Biochemist: This site asks a binder to cover exposed leucines and an isoleucine while accommodating the charged and polar groups around them. The target is a carrier domain-containing protein from Actinomycetes, and the binder is a 65-residue minibinder.

Target sequence: MDITEVIREFVVTEYLPDTPADELEVDYDLFRNGVVNSLDLLRLISWLKDQFGIPVDELDIVPENFRTVAAIRDFVESALPAPAERTLS

Starting binder: SAEYELAEFKRELPAQKAELKKKIRMLAKAGGAEGERLQREVDTLKTQVKILQKLIKATEEYIAQ

Predicted starting complex, target first:
Amino acid sequence: MDITEVIREFVVTEYLPDTPADELEVDYDLFRNGVVNSLDLLRLISWLKDQFGIPVDELDIVPENFRTVAAIRDFVESALPAPAERTLS
Amino acid sequence: SAEYELAEFKRELPAQKAELKKKIRMLAKAGGAEGERLQREVDTLKTQVKILQKLIKATEEYIAQ
Repeated sequence: MDITEVIREFVVTEYLPDTPADELEVDYDLFRNGVVNSLDLLRLISWLKDQFGIPVDELDIVPENFRTVAAIRDFVESALPAPAERTLS
Repeated sequence: SAEYELAEFKRELPAQKAELKKKIRMLAKAGGAEGERLQREVDTLKTQVKILQKLIKATEEYIAQ
């Protein structure tokens, strides 16, 4: 399982339904381009909690962590215990 | 901007709390499949209220720096 691809697919499915997932660049600013507004962010973070087991109650949550797919991936990876399970084992 | 985002979060917090209270009242009178659906909605709203409170706090701290 590739964390980046899971996040990319979610964003496309929920907010860009007519866009193939591979066309969303991981550095594309989701807020500046109107893909995700401040209210959508609540749903996104809830989804991250449920999908990846992120302990949101124990973490600092700042909007900058969610501006791009790459930033969201970095947030998820930093919040998981040990490297992602897809890391070479 | 951070100030714009903070204003949006602060407008949304009471709306989410009101929706949570409404769903809790509906859940108290529901059963079966409707009750199970409402319980999931309540759990989601509780999480969203907590996340919103954290976003407000983080944004206030960023602006105050």

How do they meet?

Structural biologist: Every structure here is predicted, and every binding outcome is inferred from those models rather than measured. Binder helix 1 lays F9 against target S38, L41 and P63, and pairs E5 with target R67. On helix 2, I51, L52 and L55 cover the patch around target L42 and I45, while K54 hydrogen-bonds to the target backbone at V56, D57 and L59. Each round is compared with the parent sequence, the best design so far.

Biochemist: Characterise the binding outcome of I51→L with L55→Y.

Structural biologist: Impaired binding is predicted. In the parent sequence, I51 touches target L42 and I45, and L55 sits among target L41, I45, I61 and P63. The variant has no reliable placement. Tyrosine may be too bulky there, but neither swap is tested alone.

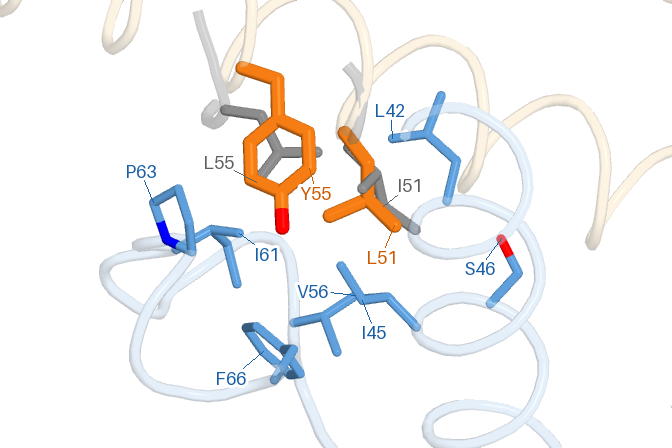
L55→Y and I51→L, with old side chains gray, new ones orange, and target residues including L42, I45, I61 and P63 blue. Dashes in these pictures mark polar contacts in a single prediction; some don't hold up in repeat predictions, and the text doesn't count them.

Biochemist: Should I prioritize L52→Y with L55→F?

Structural biologist: No, predicted binding falls. Binder L52 normally rests on target L42, beside the patch that binder L55 covers. With both rings present, the binding mode is uncertain, suggesting that this surface accommodates leucines more easily.

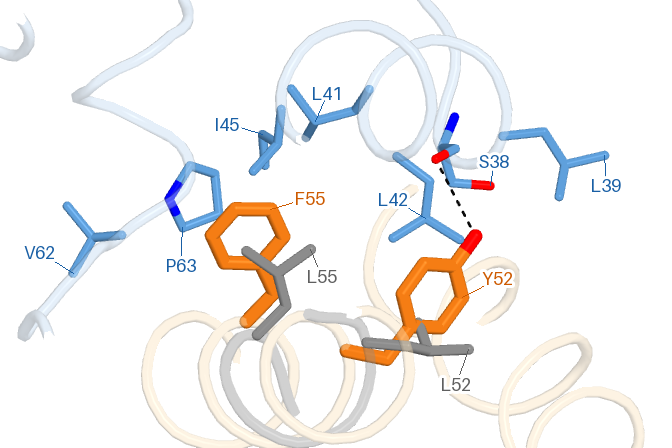
L55→F and L52→Y near target L41, L42, I45 and P63.

Biochemist: Is F9→Y with I51→S tolerated without loss of affinity?

Structural biologist: Yes, and predicted affinity even improves greatly, so this becomes the parent sequence. Y9 keeps the ring's contacts with target S38, L41 and P63. The smaller S51 retains target I45 but eases away from L42. Binder T47 gains hydrogen bonds to target K49 and D57, and binder K50 replaces K54 in packing against that aspartate. Serine may let helix 2 settle differently, though either swap could be responsible.

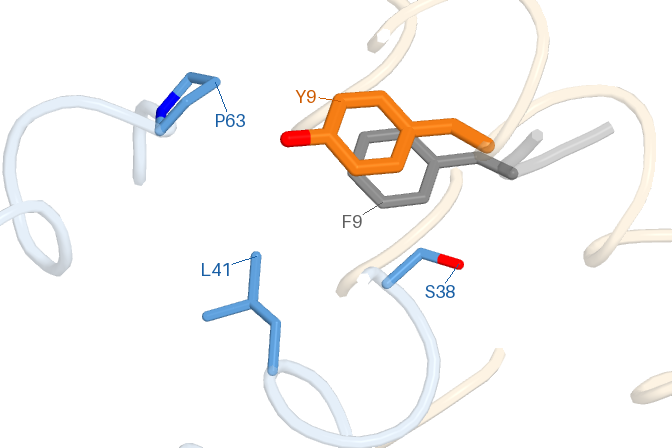
F9→Y near target S38, L41 and P63.

Biochemist: Classify I24→Q with Q48→N as affinity-enhancing, affinity-reducing or neutral.

Structural biologist: Affinity-enhancing in the models, and both swaps carry forward. Position 24 has no consistent target contact either way, and the shorter amide at 48 still lies against target L42. The contacts don't explain the gain.

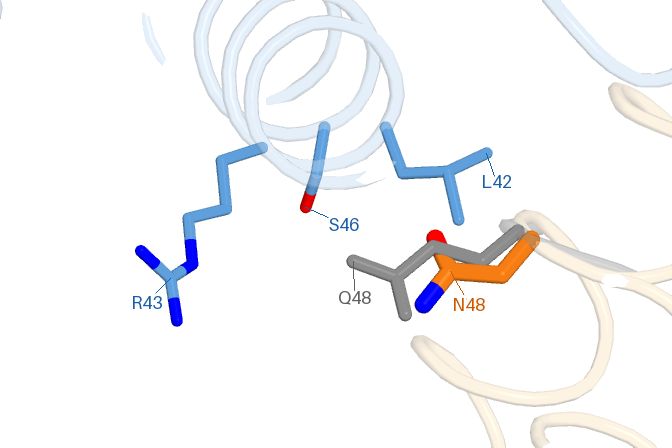
Q48→N near target L42, R43 and S46.

Biochemist: What is the binding outcome of Y9→G with E12→R?

Structural biologist: Severely impaired binding is predicted. Glycine removes the ring covering target S38, L41 and P63, while arginine reverses a charge that only grazes target S38, L39 and L42. No dependable complex emerges. I suspect the missing ring, but the effects aren't separated.

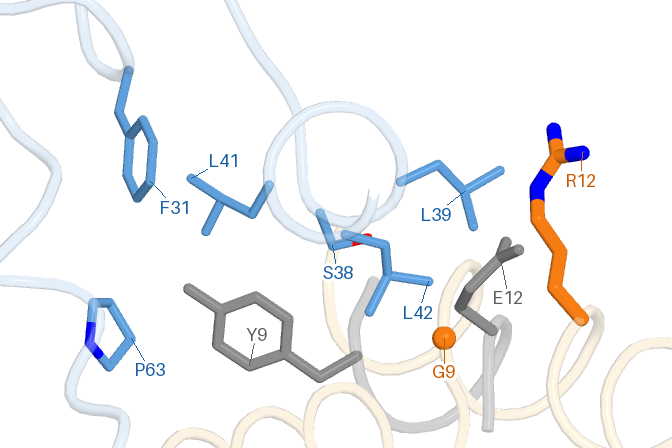
Y9→G and E12→R near target S38, L39, L41 and P63.

Biochemist: Does E8→R with Y9→G deserve priority?

Structural biologist: No, computed binding falls steeply. In the parent sequence, E8 only brushes target N37 and S38, whereas Y9 supplies substantial packing. This variant also cannot be placed with confidence. Sharing Y9→G with the previous round points toward the ring, although both variants add an arginine too.

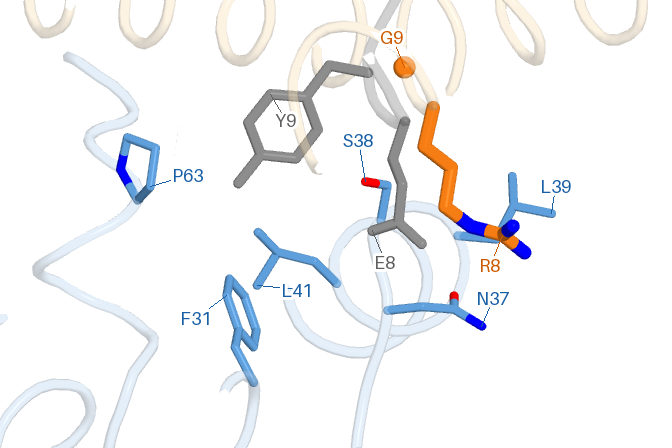
Y9→G and E8→R near target N37, S38, L41 and P63.

Biochemist: Is K50→E tolerated?

Structural biologist: No, predicted affinity drops. Either side chain lies against target D57, but glutamate puts like charges together. Binder T47 loses its hydrogen bond to target K49, E5 its salt bridge to target R67, and Y9 its contact with target L41. Repulsion plausibly shifts the whole binder.

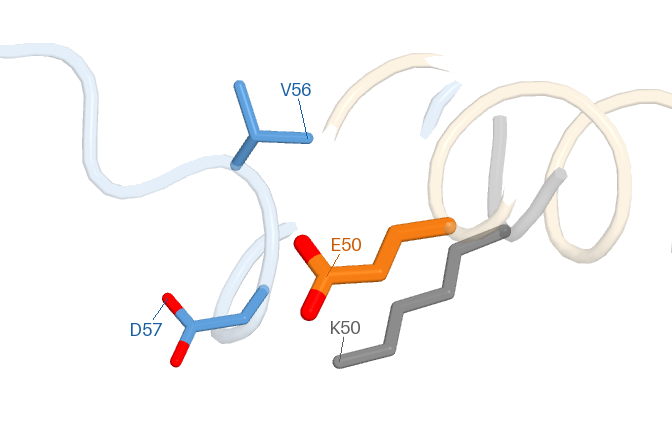
K50→E near target V56 and D57.

Biochemist: How would you classify E5→Q?

Structural biologist: Neutral for predicted affinity, so E5 stays. Its salt bridge to target R67 gives way to faint glutamine contacts with target F31 and R67. That charge pair seems dispensable, perhaps because water competes well for exposed charges.

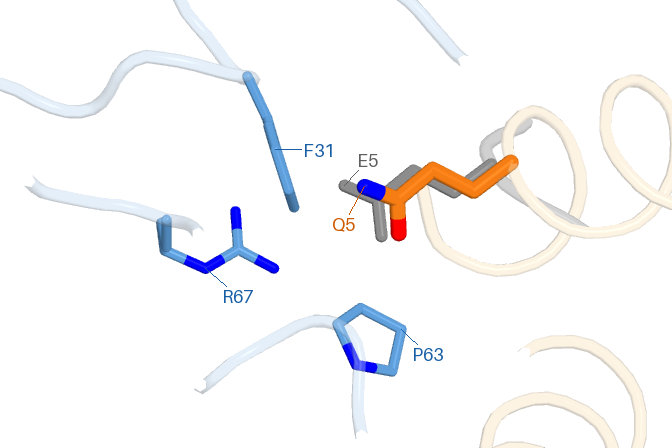
E5→Q near target F31, P63 and R67.

Biochemist: Characterise binding after T47→N.

Structural biologist: Impaired, by prediction. Threonine hydrogen-bonds to target K49 and D57, while asparagine hardly engages either, and binder K50 also loses its packing on target D57. A hydroxyl can donate and accept at one atom, a geometry the amide apparently cannot reproduce here.

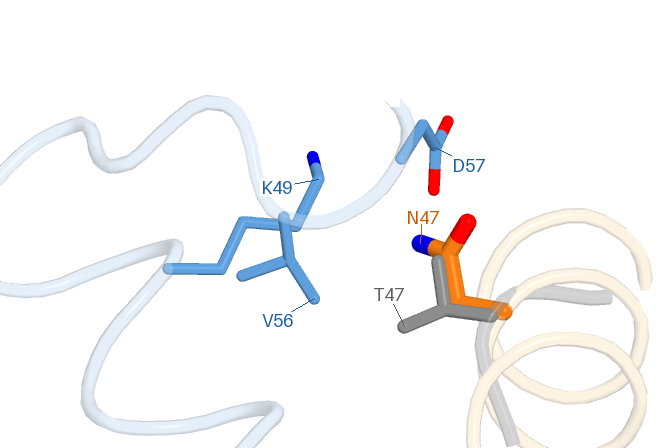
T47→N near target K49, V56 and D57.

Biochemist: Should I put E8→T high on my list to make?

Structural biologist: No, deprioritize it; modelled binding falls. Glancing contacts move from target N37 and S38 to S38 and L39. Binder Y9 loses its packing on target L41 and P63, and the E5 salt bridge goes. A branched neighbour may disturb how the ring sits.

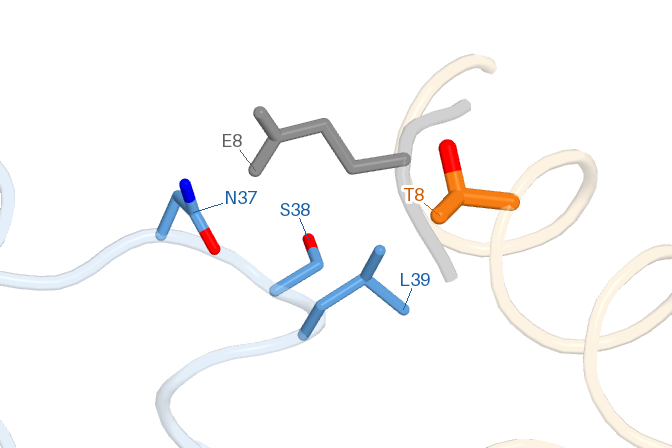
E8→T near target N37, S38 and L39.

Biochemist: Can the binder take K29→G with S51→A without losing affinity?

Structural biologist: No, a large loss is predicted. Position 29 makes no lasting target contact before or after. A51 rests on target I45, which serine only skims in this parent sequence, yet binder E5 loses its salt bridge, Y9 its contact with target L41, and T47 its hydrogen bond to target K49. Glycine might destabilize helix 1, or the serine hydroxyl might matter; this pair cannot tell us which.

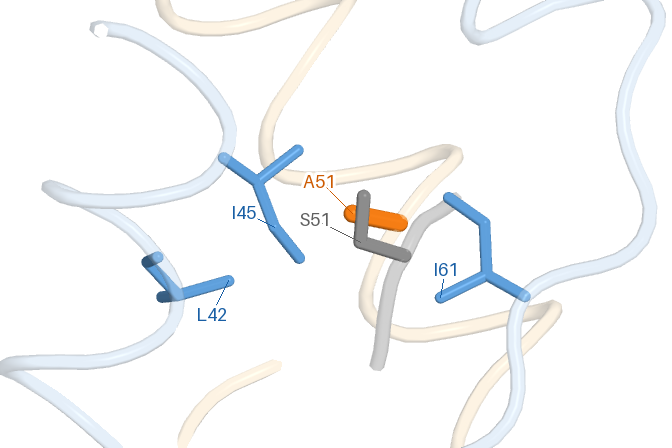
S51→A near target L42, I45 and I61.

Biochemist: Is A30→S with N48→S enhancing, reducing or neutral?

Structural biologist: Neutral in the predictions, and neither is kept. Binder position 30 lies in a loop without sustained target contact, and S48 meets target L42 as asparagine does. Either small polar residue seems adequate at 48.

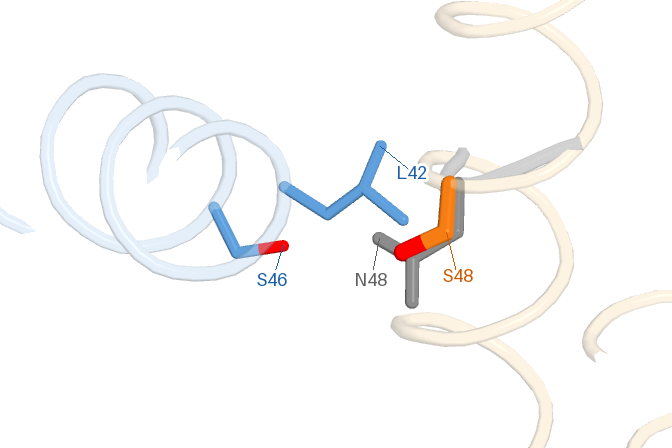
N48→S near target L42 and S46.

Biochemist: What happens to binding with E8→G?

Structural biologist: Improved binding is predicted, and G8 joins the parent sequence. Glutamate lightly touches target N37 and S38; glycine just grazes S38. No new contact at this position explains the gain. Removing a little-used side chain may ease the approach of helix 1, which would also fit threonine's poorer showing.

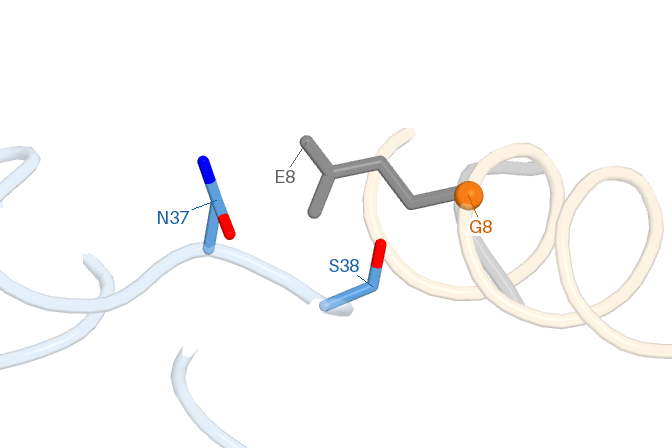
E8→G near target N37 and S38.

Biochemist: Should I prioritize G8→S with E12→D?

Structural biologist: No particular reason; predicted binding is about unchanged, and the parent sequence stands. S8 remains marginal to target S38. D12 keeps glutamate's packing on target L39 and adds a hydrogen bond to target S38. That bond may be worth little, or the swaps may offset each other.

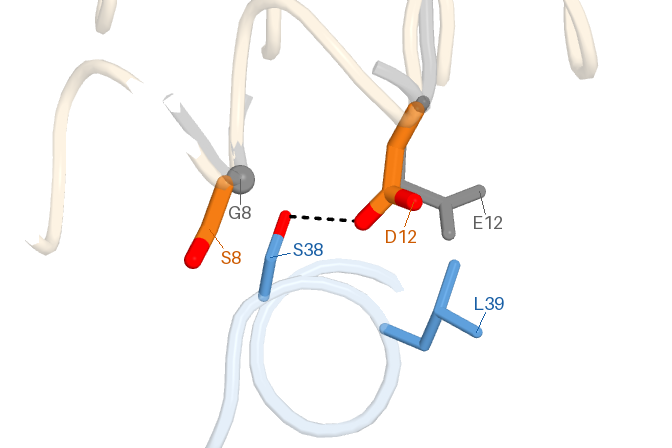
E12→D and G8→S near target S38 and L39.

Biochemist: Is G8→A with Y9→S tolerated?

Structural biologist: No, computed affinity drops sharply. A8 trades a slight touch on target S38 for one on L39. S9 merely brushes those two, giving up the ring's packing. Binder E5 leaves target R67 to hydrogen-bond with target S38, and binder L55 loses target V62. The interface seems to rearrange around the missing ring, though alanine may contribute.

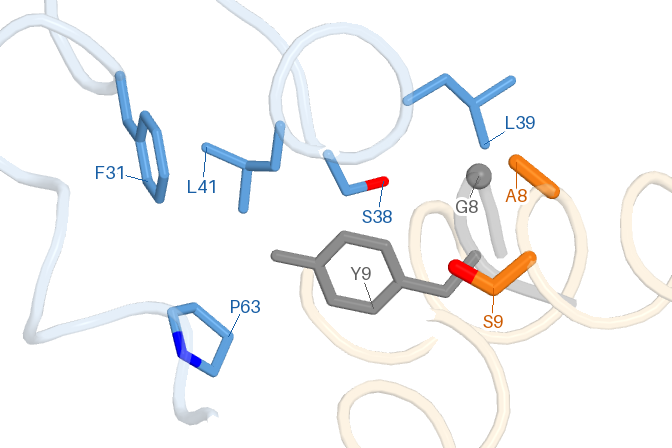
Y9→S and G8→A near target S38, L39, L41 and P63.

Biochemist: Classify the variant carrying Y9→K and L52→M.

Structural biologist: Strongly affinity-reducing, by prediction. A flexible, charged chain replaces the ring on target S38, L41 and P63, and methionine replaces the leucine on target L42. The modelled arrangement is too uncertain to assign new contacts. Lysine probably suits that largely nonpolar patch poorly, but its effect isn't isolated.

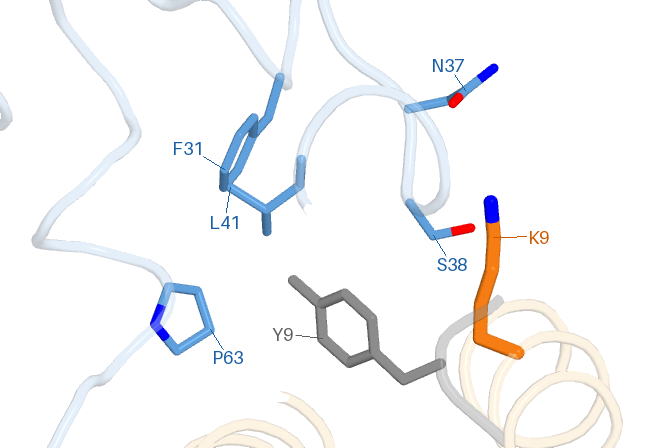
Y9→K, with the variant laid onto the parent sequence's pose, near target S38, L41 and P63.

Biochemist: Which design ranks highest overall?

Structural biologist: The one carrying E8→G, F9→Y, I24→Q, Q48→N and I51→S. It is predicted to bind far better than the start, with a confidently modelled interface.

Its sequence: SAEYELAGYKRELPAQKAELKKKQRMLAKAGGAEGERLQREVDTLKTNVKSLQKLIKATEEYIAQ

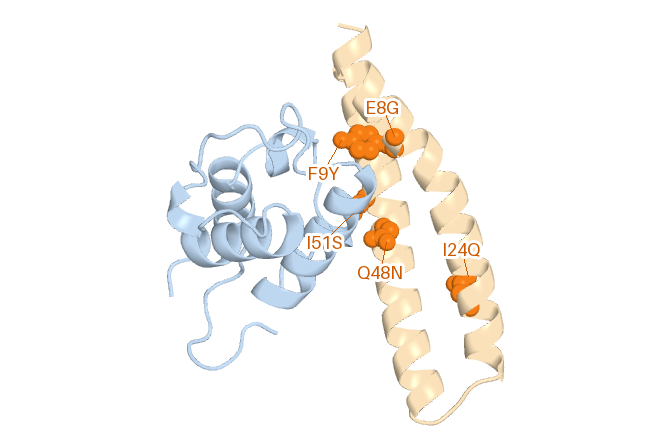
The whole final complex, with the target pale blue, the binder pale orange, and side chains that differ from the start as orange spheres.

Biochemist: So what does this target want from a binder?

Structural biologist: On helix 1, the predictions favor an aromatic ring at 9, tyrosine in the best design, over target S38, L41 and P63, with glycine beside it at 8. On helix 2, they favor leucines at 52 and 55, covering target L42 and the surface from L41 to the I61–P63 stretch. Small polar residues at 48 and 51 belong to the best combination, though their individual contributions are unresolved.

At the polar rim, they favor a threonine at 47 bridging target K49 and D57, and lysine at 50 beside that aspartate. Binder K54 hydrogen-bonds to the target backbone, but is never varied. Binder position 5 accepts glutamine, and 12 appears to accept aspartate.

The models argue against glutamate at 50, asparagine at 47 and threonine at 8. On the evidence of paired swaps, they also discourage aromatic rings at 52 and 55, combining glycine at 29 with alanine at 51, and, most consistently, giving up the ring at 9.